Target: Co-chaperone DjlA N-terminal domain-containing protein, from bacteria.

Target sequence: MRAVVAAVVFSDLSIRPTERRMVGRVVERYTGESLDEAGVENLLRTARARWGDPLARLGRLAAVLHPRAKRQIVGAAYLVCTADREMHPEESRLLVRIGEALDMAPREVRAAIEEAKGGAPVR

Starting minibinder sequence: SSLAERFRRMRRFLRRLIYEIFKENEEETGIEVSEEDINELVDALMLLLAKDPGLFVVFLAMYSKEN

Predicted complex (target, then binder):
């Protein structure tokens, strides 16, 4: 499970050496397991083979979603980002990428976020 | 509350929203979506929304292991 999650998060962003080392340190901190570079690489490879890319999975579902549902999904993601803390700028970029994966125009994504800010994520 | 508990609350909240969205979408389009597909989307969104990708990955792995 943890291997799948790691690859899914990083697969679209390209894994840099510094990010790979960060994954190894985080895994060790929270599980107690020490992973060398080969262990991290195997973790990421196994995760890709099993889970794929989360943005690609969103794209697959986009084919069966009405445009209103797509806006609602972006709005729901916004609400989760802000439920117990202020949104970070990187989260704004991620919301845009989620909208792109759902085949939304950038203007549609921004409108969905603005509506979620007003407490009404649906149009 | 622990960070894992916060993650579970956020996921439950998101899943409820996604479930309602998909139920309404099914009425509009006639396309049924399985519980597995709903859970997959919810997990994909939770993974993408982490501020610290490494921490999010570790939390999901630890959380899934307990289930």
């Amino acid at each position: 499970m943890r291997a799948v999650v790691a690859a899914v998060v990083f697969s679209d962003l390209s894994i840099r050496p510094t990010e790979r080392r960060m994954v190894g340190r985080v895994v060790e901190r929270y599980t107690g397991e020490s992973l060398d570079e080969a262990g991290v690489e195997n973790l990421l490879r196994t995760a890709r083979a099993r889970w794929g890319d989360p943005l690609a999975r969103l794209g697959r579902l986009a084919a069966v979603l009405h445009p209103r549902a797509k806006r609602q999904i972006v709005g729901a993601a916004y609400l989760v980002c802000t439920a117990d803390r202020e949104m970070h700028p990187e989260e704004s970029r991620l919301l845009v990428r989620i909208g792109e994966a759902l085949d939304m125009a950038p203007r549609e994504v921004r409108a969905a976020i603005e509506e979620a800010k007003g407490g009404a994520p649906v149009r | 509350s622990s960070l894992a508990e916060r993650f579970r609350r956020m996921r439950r909240f998101l899943r409820r929203l996604i479930y309602e969205i998909f139920k309404e979408n099914e009425e509009e389009t006639g396309i049924e979506v399985s519980e597995e597909d709903i859970n997959e989307l919810v997990d994909a969104l939770m993974l993408l929304l982490a501020k610290d990708p490494g921490l999010f990955v570790v939390f999901l792995a630890m959380y899934s292991k307990e289930n």

All structures and binding effects described here come from computation, not from measurement.

## Design 1

Editing the binder with F22Y, N25H, M46R and L48I gives a large predicted loss against the starting design, which remains the parent sequence. No reliable bound structure emerges. In the parent sequence, binder F22 touches target L65, binder N25 hydrogen-bonds to the target backbone at V64 and H66, and binder L48 sits among target P54, L55, L58, L94 and I98. Binder M46 has no consistent partner. Any of the altered contacts could be responsible.

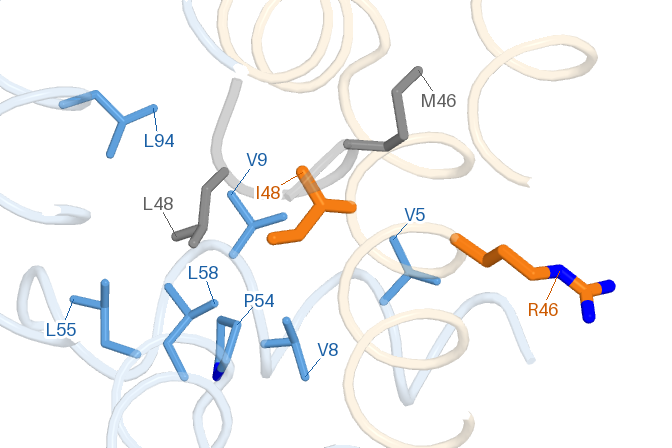
L48I and M46R, laid onto the parent sequence's pose near target P54, L55 and L94, with old side chains gray, new ones orange and target residues blue. These views use one predicted model apiece and draw its polar contacts as dashes; some don't hold up in repeat predictions, and the text doesn't count them.

## Design 2

With L41Q and V57W, the design is expected to be a much weaker binder. Binder L41, in helix 2, normally meets target L58, L61 and I73, a hydrophobic patch that probably suits an amide poorly. Binder V57 has no regular contact, though tryptophan adds considerable bulk to helix 3. With no dependable placement on the target, the two effects cannot be separated.

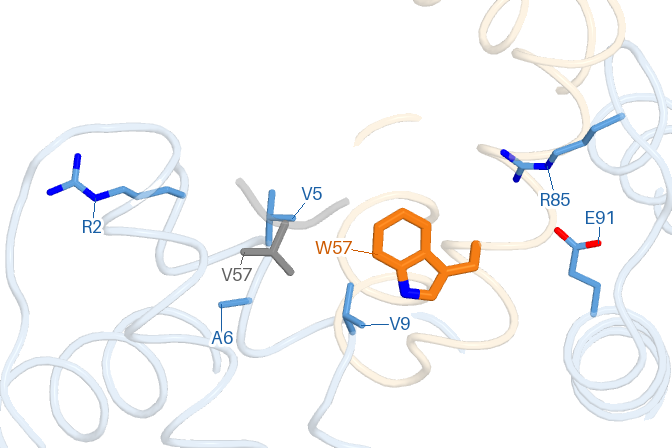
V57W, overlaid on the parent sequence's pose, with target V5, A6 and V9.

## Design 3

The combination I21F, E24Q, L49F and L60V underperforms badly in silico. Binder I21 lies against target A69, Q72 and I73, and binder L49 against target A77, V80 and L94. Phenylalanine may be too large at either site. The other edits alter binder E24's hydrogen bond to target Q72 and shorten the side chain touching target V5. The resulting complex is too uncertain to read.

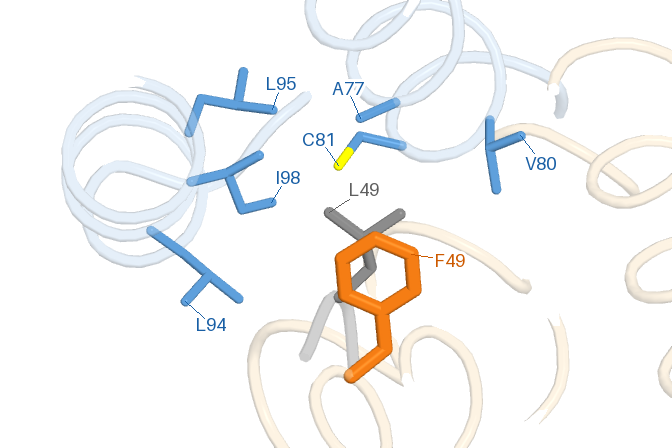
L49F, overlaid on the parent sequence's pose, with target A77, V80 and L94.

## Design 4

R6Y, N25E, L41I and K51A together bring a steep predicted loss. Alanine removes a like-charge pairing between binder K51 and target R85, but tyrosine gives up binder R6's salt bridge to target D84. Glutamate also lacks the side-chain NH that binder N25 can offer the target backbone, and isoleucine reshapes the hydrophobic contact at binder position 41. No convincing binding mode is found.

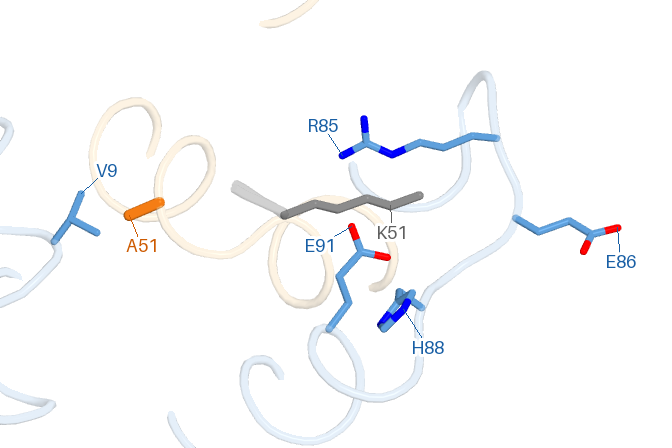
K51A, overlaid on the parent sequence's pose, with target R85, E86 and E91.

## Design 5

A design carrying I21Y and F56H is expected to be a far weaker binder. Tyrosine puts a large ring where binder I21 fits against the target helix bearing A69, Q72 and I73. Binder F56 only grazes target V5 and V9, and histidine makes it more polar. Crowding or lost hydrophobicity might explain why the binder finds no well-defined position.

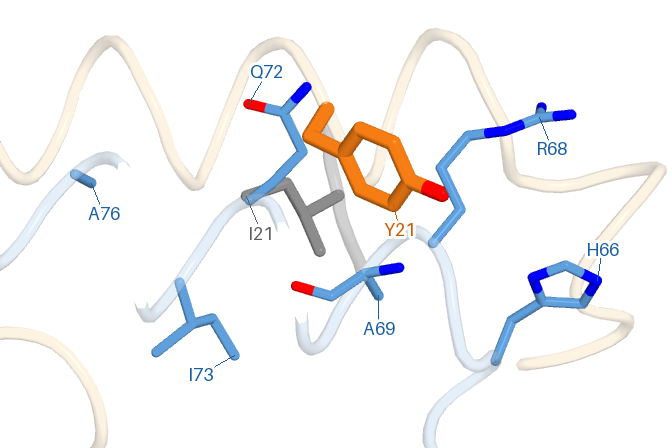
I21Y with target A69, Q72 and I73.

## Design 6

F22Q, D37E, L41A and K51W produce a large predicted loss. Binder F22 and L41 give up hydrophobic surface that covered target L65 and the L58, L61 and I73 patch, a plausible cost. Binder D37 only brushed target L61, and the edit to binder K51 puts a bulky ring in a loop. The new contacts cannot be read with any confidence.

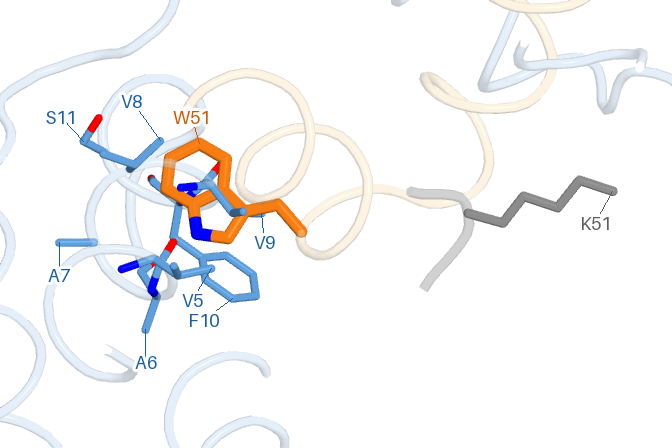
K51W, overlaid on the parent sequence's pose, with the target stretch from V5 to S11.

## Design 7

With L17I, F22Y, L49S and L55M, the design underperforms in silico. Binder Y22 still touches target L65, and binder position 55 stays clear of the target. Binder I17, however, only skims target A76, and binder S49 hardly reaches target A77 and V80, where both leucines were well seated. Looser cover of this target helix likely outweighs new contacts from binder D43 to target W51 and binder L60 to target L43.

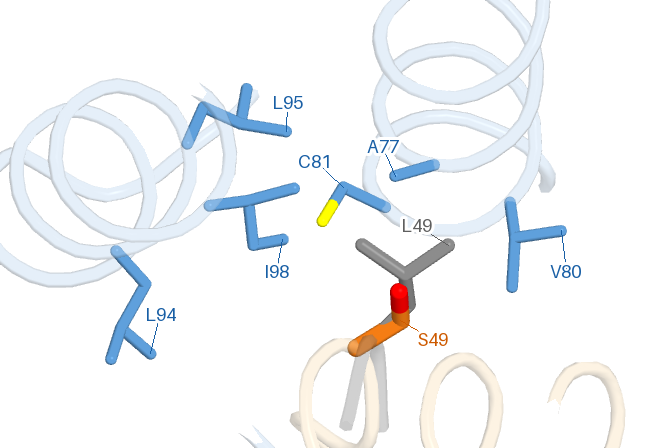
L49S with target A77, V80, C81 and L94.

## Design 8

E24D alone leaves predicted binding about the same, and the parent sequence is kept. The shorter aspartate loses the hydrogen bond to target Q72, while binder D43 and L47 pick up contacts with target W51. Either that bond contributes little or the gains offset it.

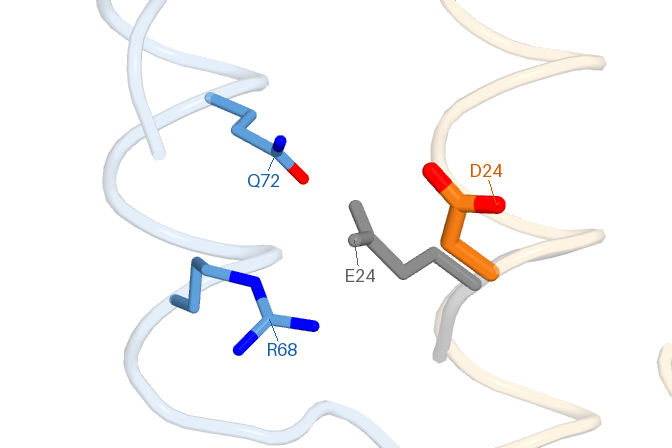
E24D with target R68 and Q72.

## Design 9

The pair R6N and L45A is expected to make a much weaker binder. Asparagine cannot keep binder R6's salt bridge to target D84, and alanine removes most of the side chain that binder L45 rests on target L58 and I98. Either could explain the absence of a credible complex.

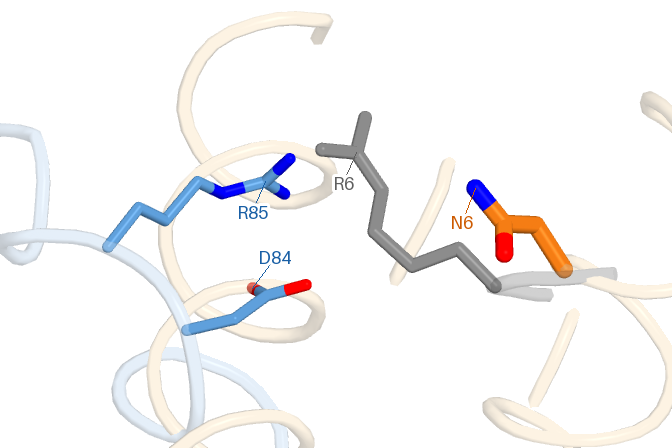
R6N, overlaid on the parent sequence's pose, with target D84 and R85.

## Design 10

R8K with S64A gives a predicted gain, and this design becomes the parent sequence. Binder position 8 has no consistent contact before or after. Binder S64 touched target M1, whereas A64 meets target L43, a hydrophobic neighbor that may favor a methyl over a hydroxyl. Binder D43 and L47 also reach target W51, and binder K51 forms a salt bridge with target E91. The credit belongs to the pair.

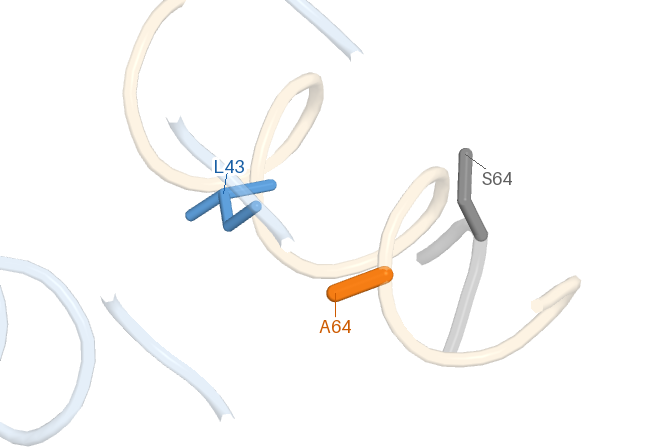
S64A beside target L43, with the old binder laid onto the new pose.

## Design 11

Adding S1I, A44N, A50Q and A64F makes the design underperform severely in silico. Asparagine brings a polar group to binder position 44, next to target P54, and phenylalanine may overfill the space binder A64 occupies beside target L43. Binder S1 only brushed target Y30, and binder A50 had no regular partner. No trustworthy arrangement is available to check these explanations.

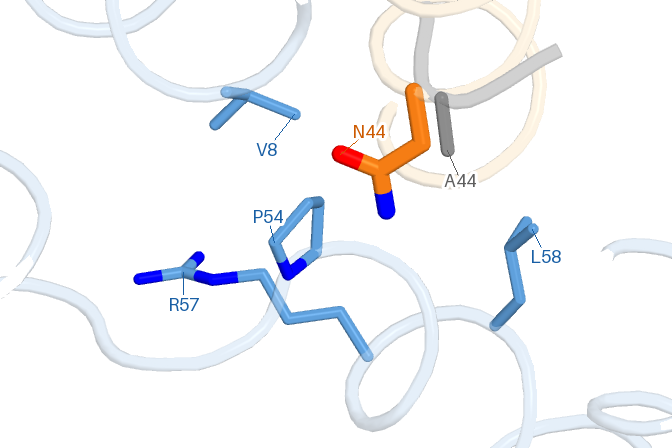
A44N with target P54, R57 and L58.

## Design 12

With A4I and A44L, the design is expected to be a stronger binder, and both edits enter the parent sequence. Binder A4 had no stable contact, but I4 reaches the ring of target Y30. Binder L44 keeps alanine's contact with target P54 and extends to W51 and R57. Both larger hydrophobic side chains appear to fill available space, although binder L41 and L45 lose touch with target L58.

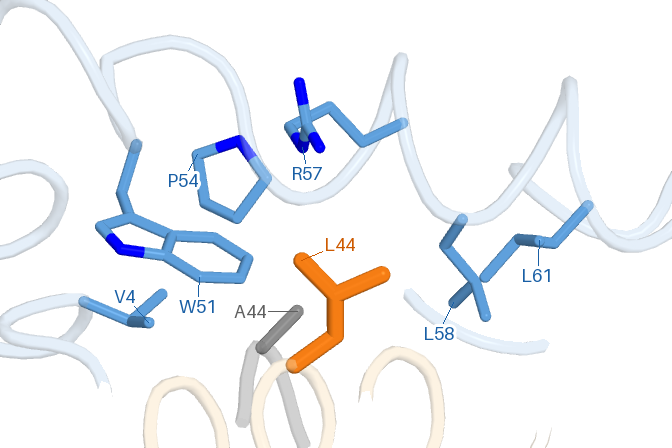
A44L with target W51, P54 and R57.

## Design 13

The set N25Q, T29E, L60I and M62F outperforms in silico and is carried forward. Binder Q25 keeps the hydrogen bonds to the target backbone at V64 and H66, and binder E29 lies against target H66, which threonine only grazed. In helix 3, binder I60 settles against target F10, L43 and L44, where leucine made only glancing contacts. Binder F62 engages target Y30, which the methionine did not hold in the parent sequence. Closer nonpolar packing may explain the gain, despite a lost contact between binder I31 and target V64, but no edit is isolated.

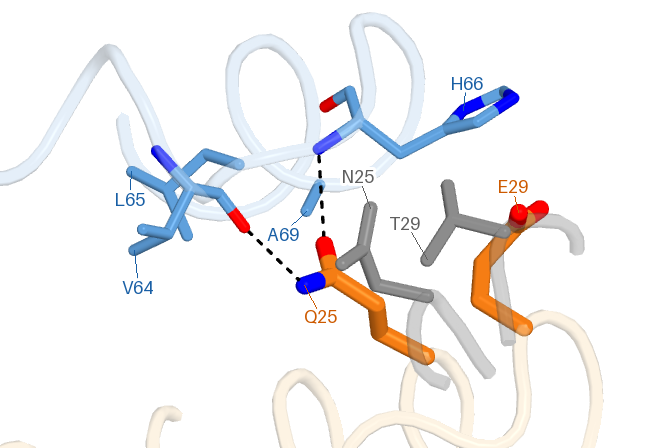
N25Q and T29E with target V64, L65 and H66.

## Design 14

I21Y, F22I, I60F and F62V lead to a large predicted loss. The binder shifts on the target. Binder Y21 touches target Q72 and A76 but leaves A69 and I73, and binder F60 trades target F10, L43 and L44 for A47. The smaller binder I22 and V62 no longer hold target L65 and Y30. Binder I4 also leaves target Y30, binder F13 leaves target L79, and binder Q25 loses its hydrogen bond to target V64. Rings seem poorly suited to the aliphatic positions here, and short branched side chains to the aromatic ones.

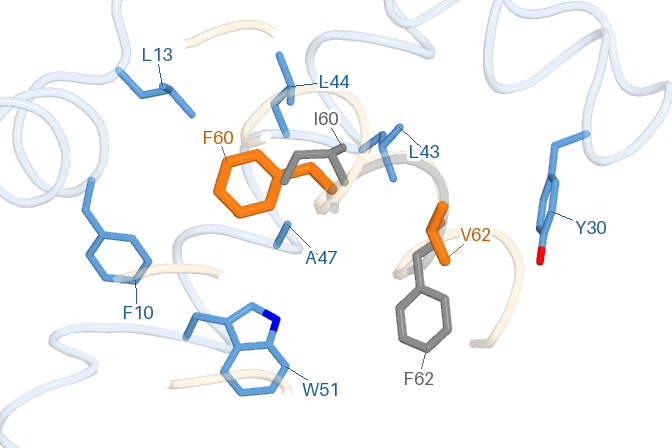
I60F and F62V with target F10, Y30, L43, L44 and A47.

## Design 15

A far weaker binder is expected from L14E with D37L. Binder L14 covers target A76 and V80, while binder D37 has no lasting contact. A carboxylate against that nonpolar surface is the likelier problem, since burying an unpaired charge is costly, though no reliable complex emerges to confirm it.

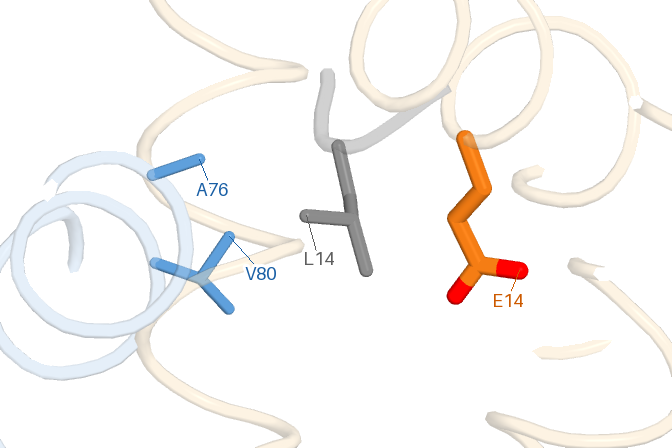
L14E, overlaid on the parent sequence's pose, with target A76 and V80.

## Design 16

V57A on its own yields a predicted gain and joins the parent sequence. By this stage binder V57 lies against target M22, V23 and V26, and alanine keeps those contacts. Binder P53 now reaches target E19 and M22, and binder E40 reaches target W51, while binder L48 leaves target L94. The smaller side chain may let helix 3 sit closer, and alanine is also a better helix former than valine.

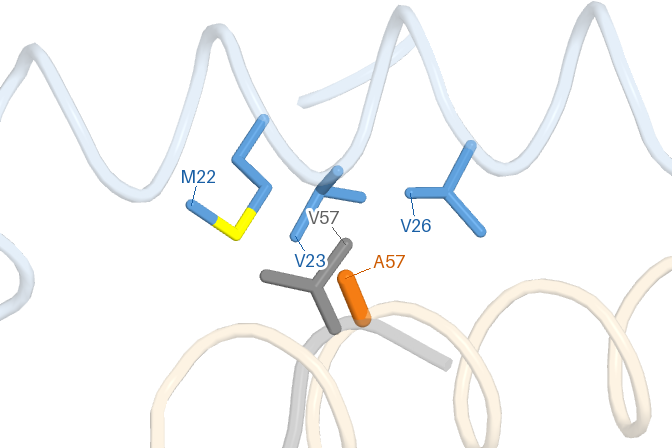
V57A with target M22, V23 and V26.

## Design 17

With F13R and A61V, the design underperforms in silico. Binder R13 keeps target V80 but loses L79, which phenylalanine covered. Binder V61 keeps target V27 and Y30 but loses V26, so the extra bulk may hold helix 3 away. Binder K8 parts from target Y30, and binder E40 from target R50 and W51. New contacts from binder M10, I18 and D37 to target V80, I73 and L61, respectively, apparently do not compensate.

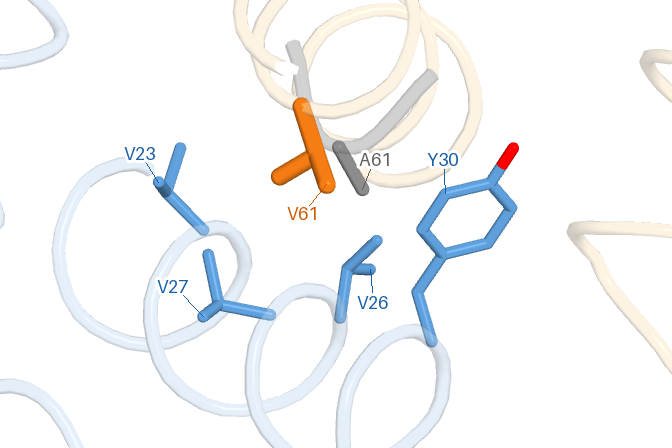
A61V with target V23, V26, V27 and Y30.

## Design 18

Pairing A61V with Y63K results in a predicted loss. Binder Y63 spreads across target L43, T46, A47, R50 and W51, whereas lysine retains only W51. Binder V61 again loses target V26. Binder K8 and E40 lose the same partners as in design 17, although E40 finds target R57 and binder L48 regains target L94. The repeated pattern points to A61V, but that edit is never tested alone.

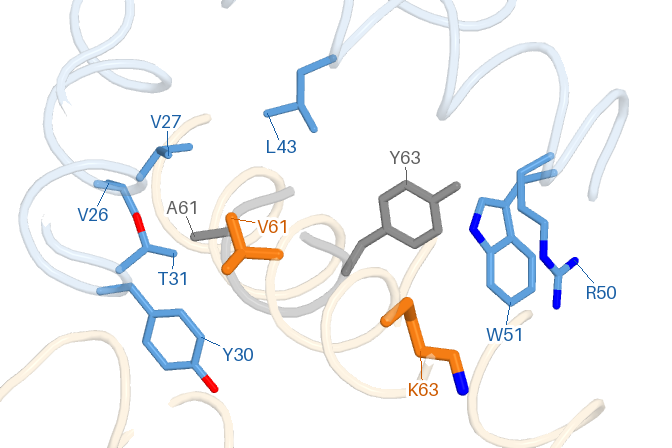
Y63K and A61V with target V26, Y30, L43, R50 and W51.

## Resulting sequence

Design 16 is the best overall and is expected to be a much stronger binder than the starting design, with a confidently modelled interface. It carries A4I, R8K, N25Q, T29E, A44L, V57A, L60I, M62F and S64A.

Final sequence: SSLIERFKRMRRFLRRLIYEIFKEQEEEEGIEVSEEDINELVDLLMLLLAKDPGLFAVFIAFYAKEN

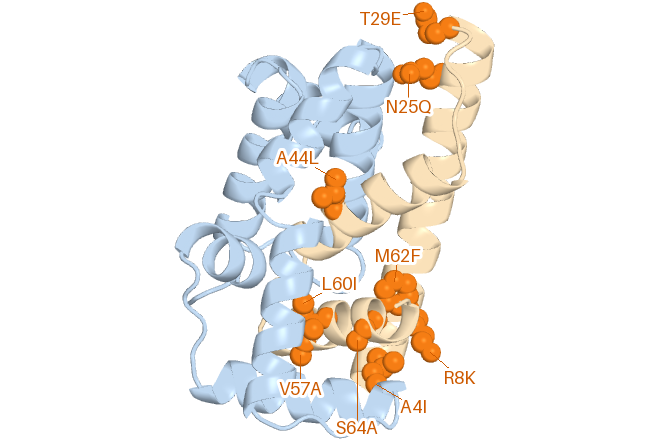
The whole final complex, with the target pale blue, the binder pale orange and side chains that differ from the start as orange spheres.

## What the predictions favor

The predictions favor a mostly hydrophobic interface spread over all three binder helices. Most edits were made in groups, so preferences at individual positions are largely inferred.

In helix 1, binder F13, L14, L17 and I21 cover the target helix from A69 to V80, and binder F22 covers target L65. An amide at binder position 25 preserves hydrogen bonds to the target backbone at V64 and H66. In helix 2, leucines suit binder positions 41, 44, 47, 48 and 49, which face target residues including W51, P54, L61, V80 and I98.

Helix 3 appears to need a close match in size. Alanine is favored at binder positions 57 and 61, against the target helix from M22 to Y30, and at 64, beside target L43. Isoleucine suits binder position 60. Binder F56 lies among target V5, V9 and F10, binder F62 joins I4 on target Y30, and binder Y63 spans target L43 to W51.

The modelled salt bridges link binder R6 to target D84, binder E24 to target R68, binder E40 to target R50, and binder K51 to target D84 and E91. Shortening binder E24 made little predicted difference when tried.

The predictions argue against polar or charged replacements at binder positions 13, 14, 41, 44 and 49, against aromatic rings at 21 and 60, against added bulk at 57, 61 and 64, and against giving up the rings at 22, 62 and 63.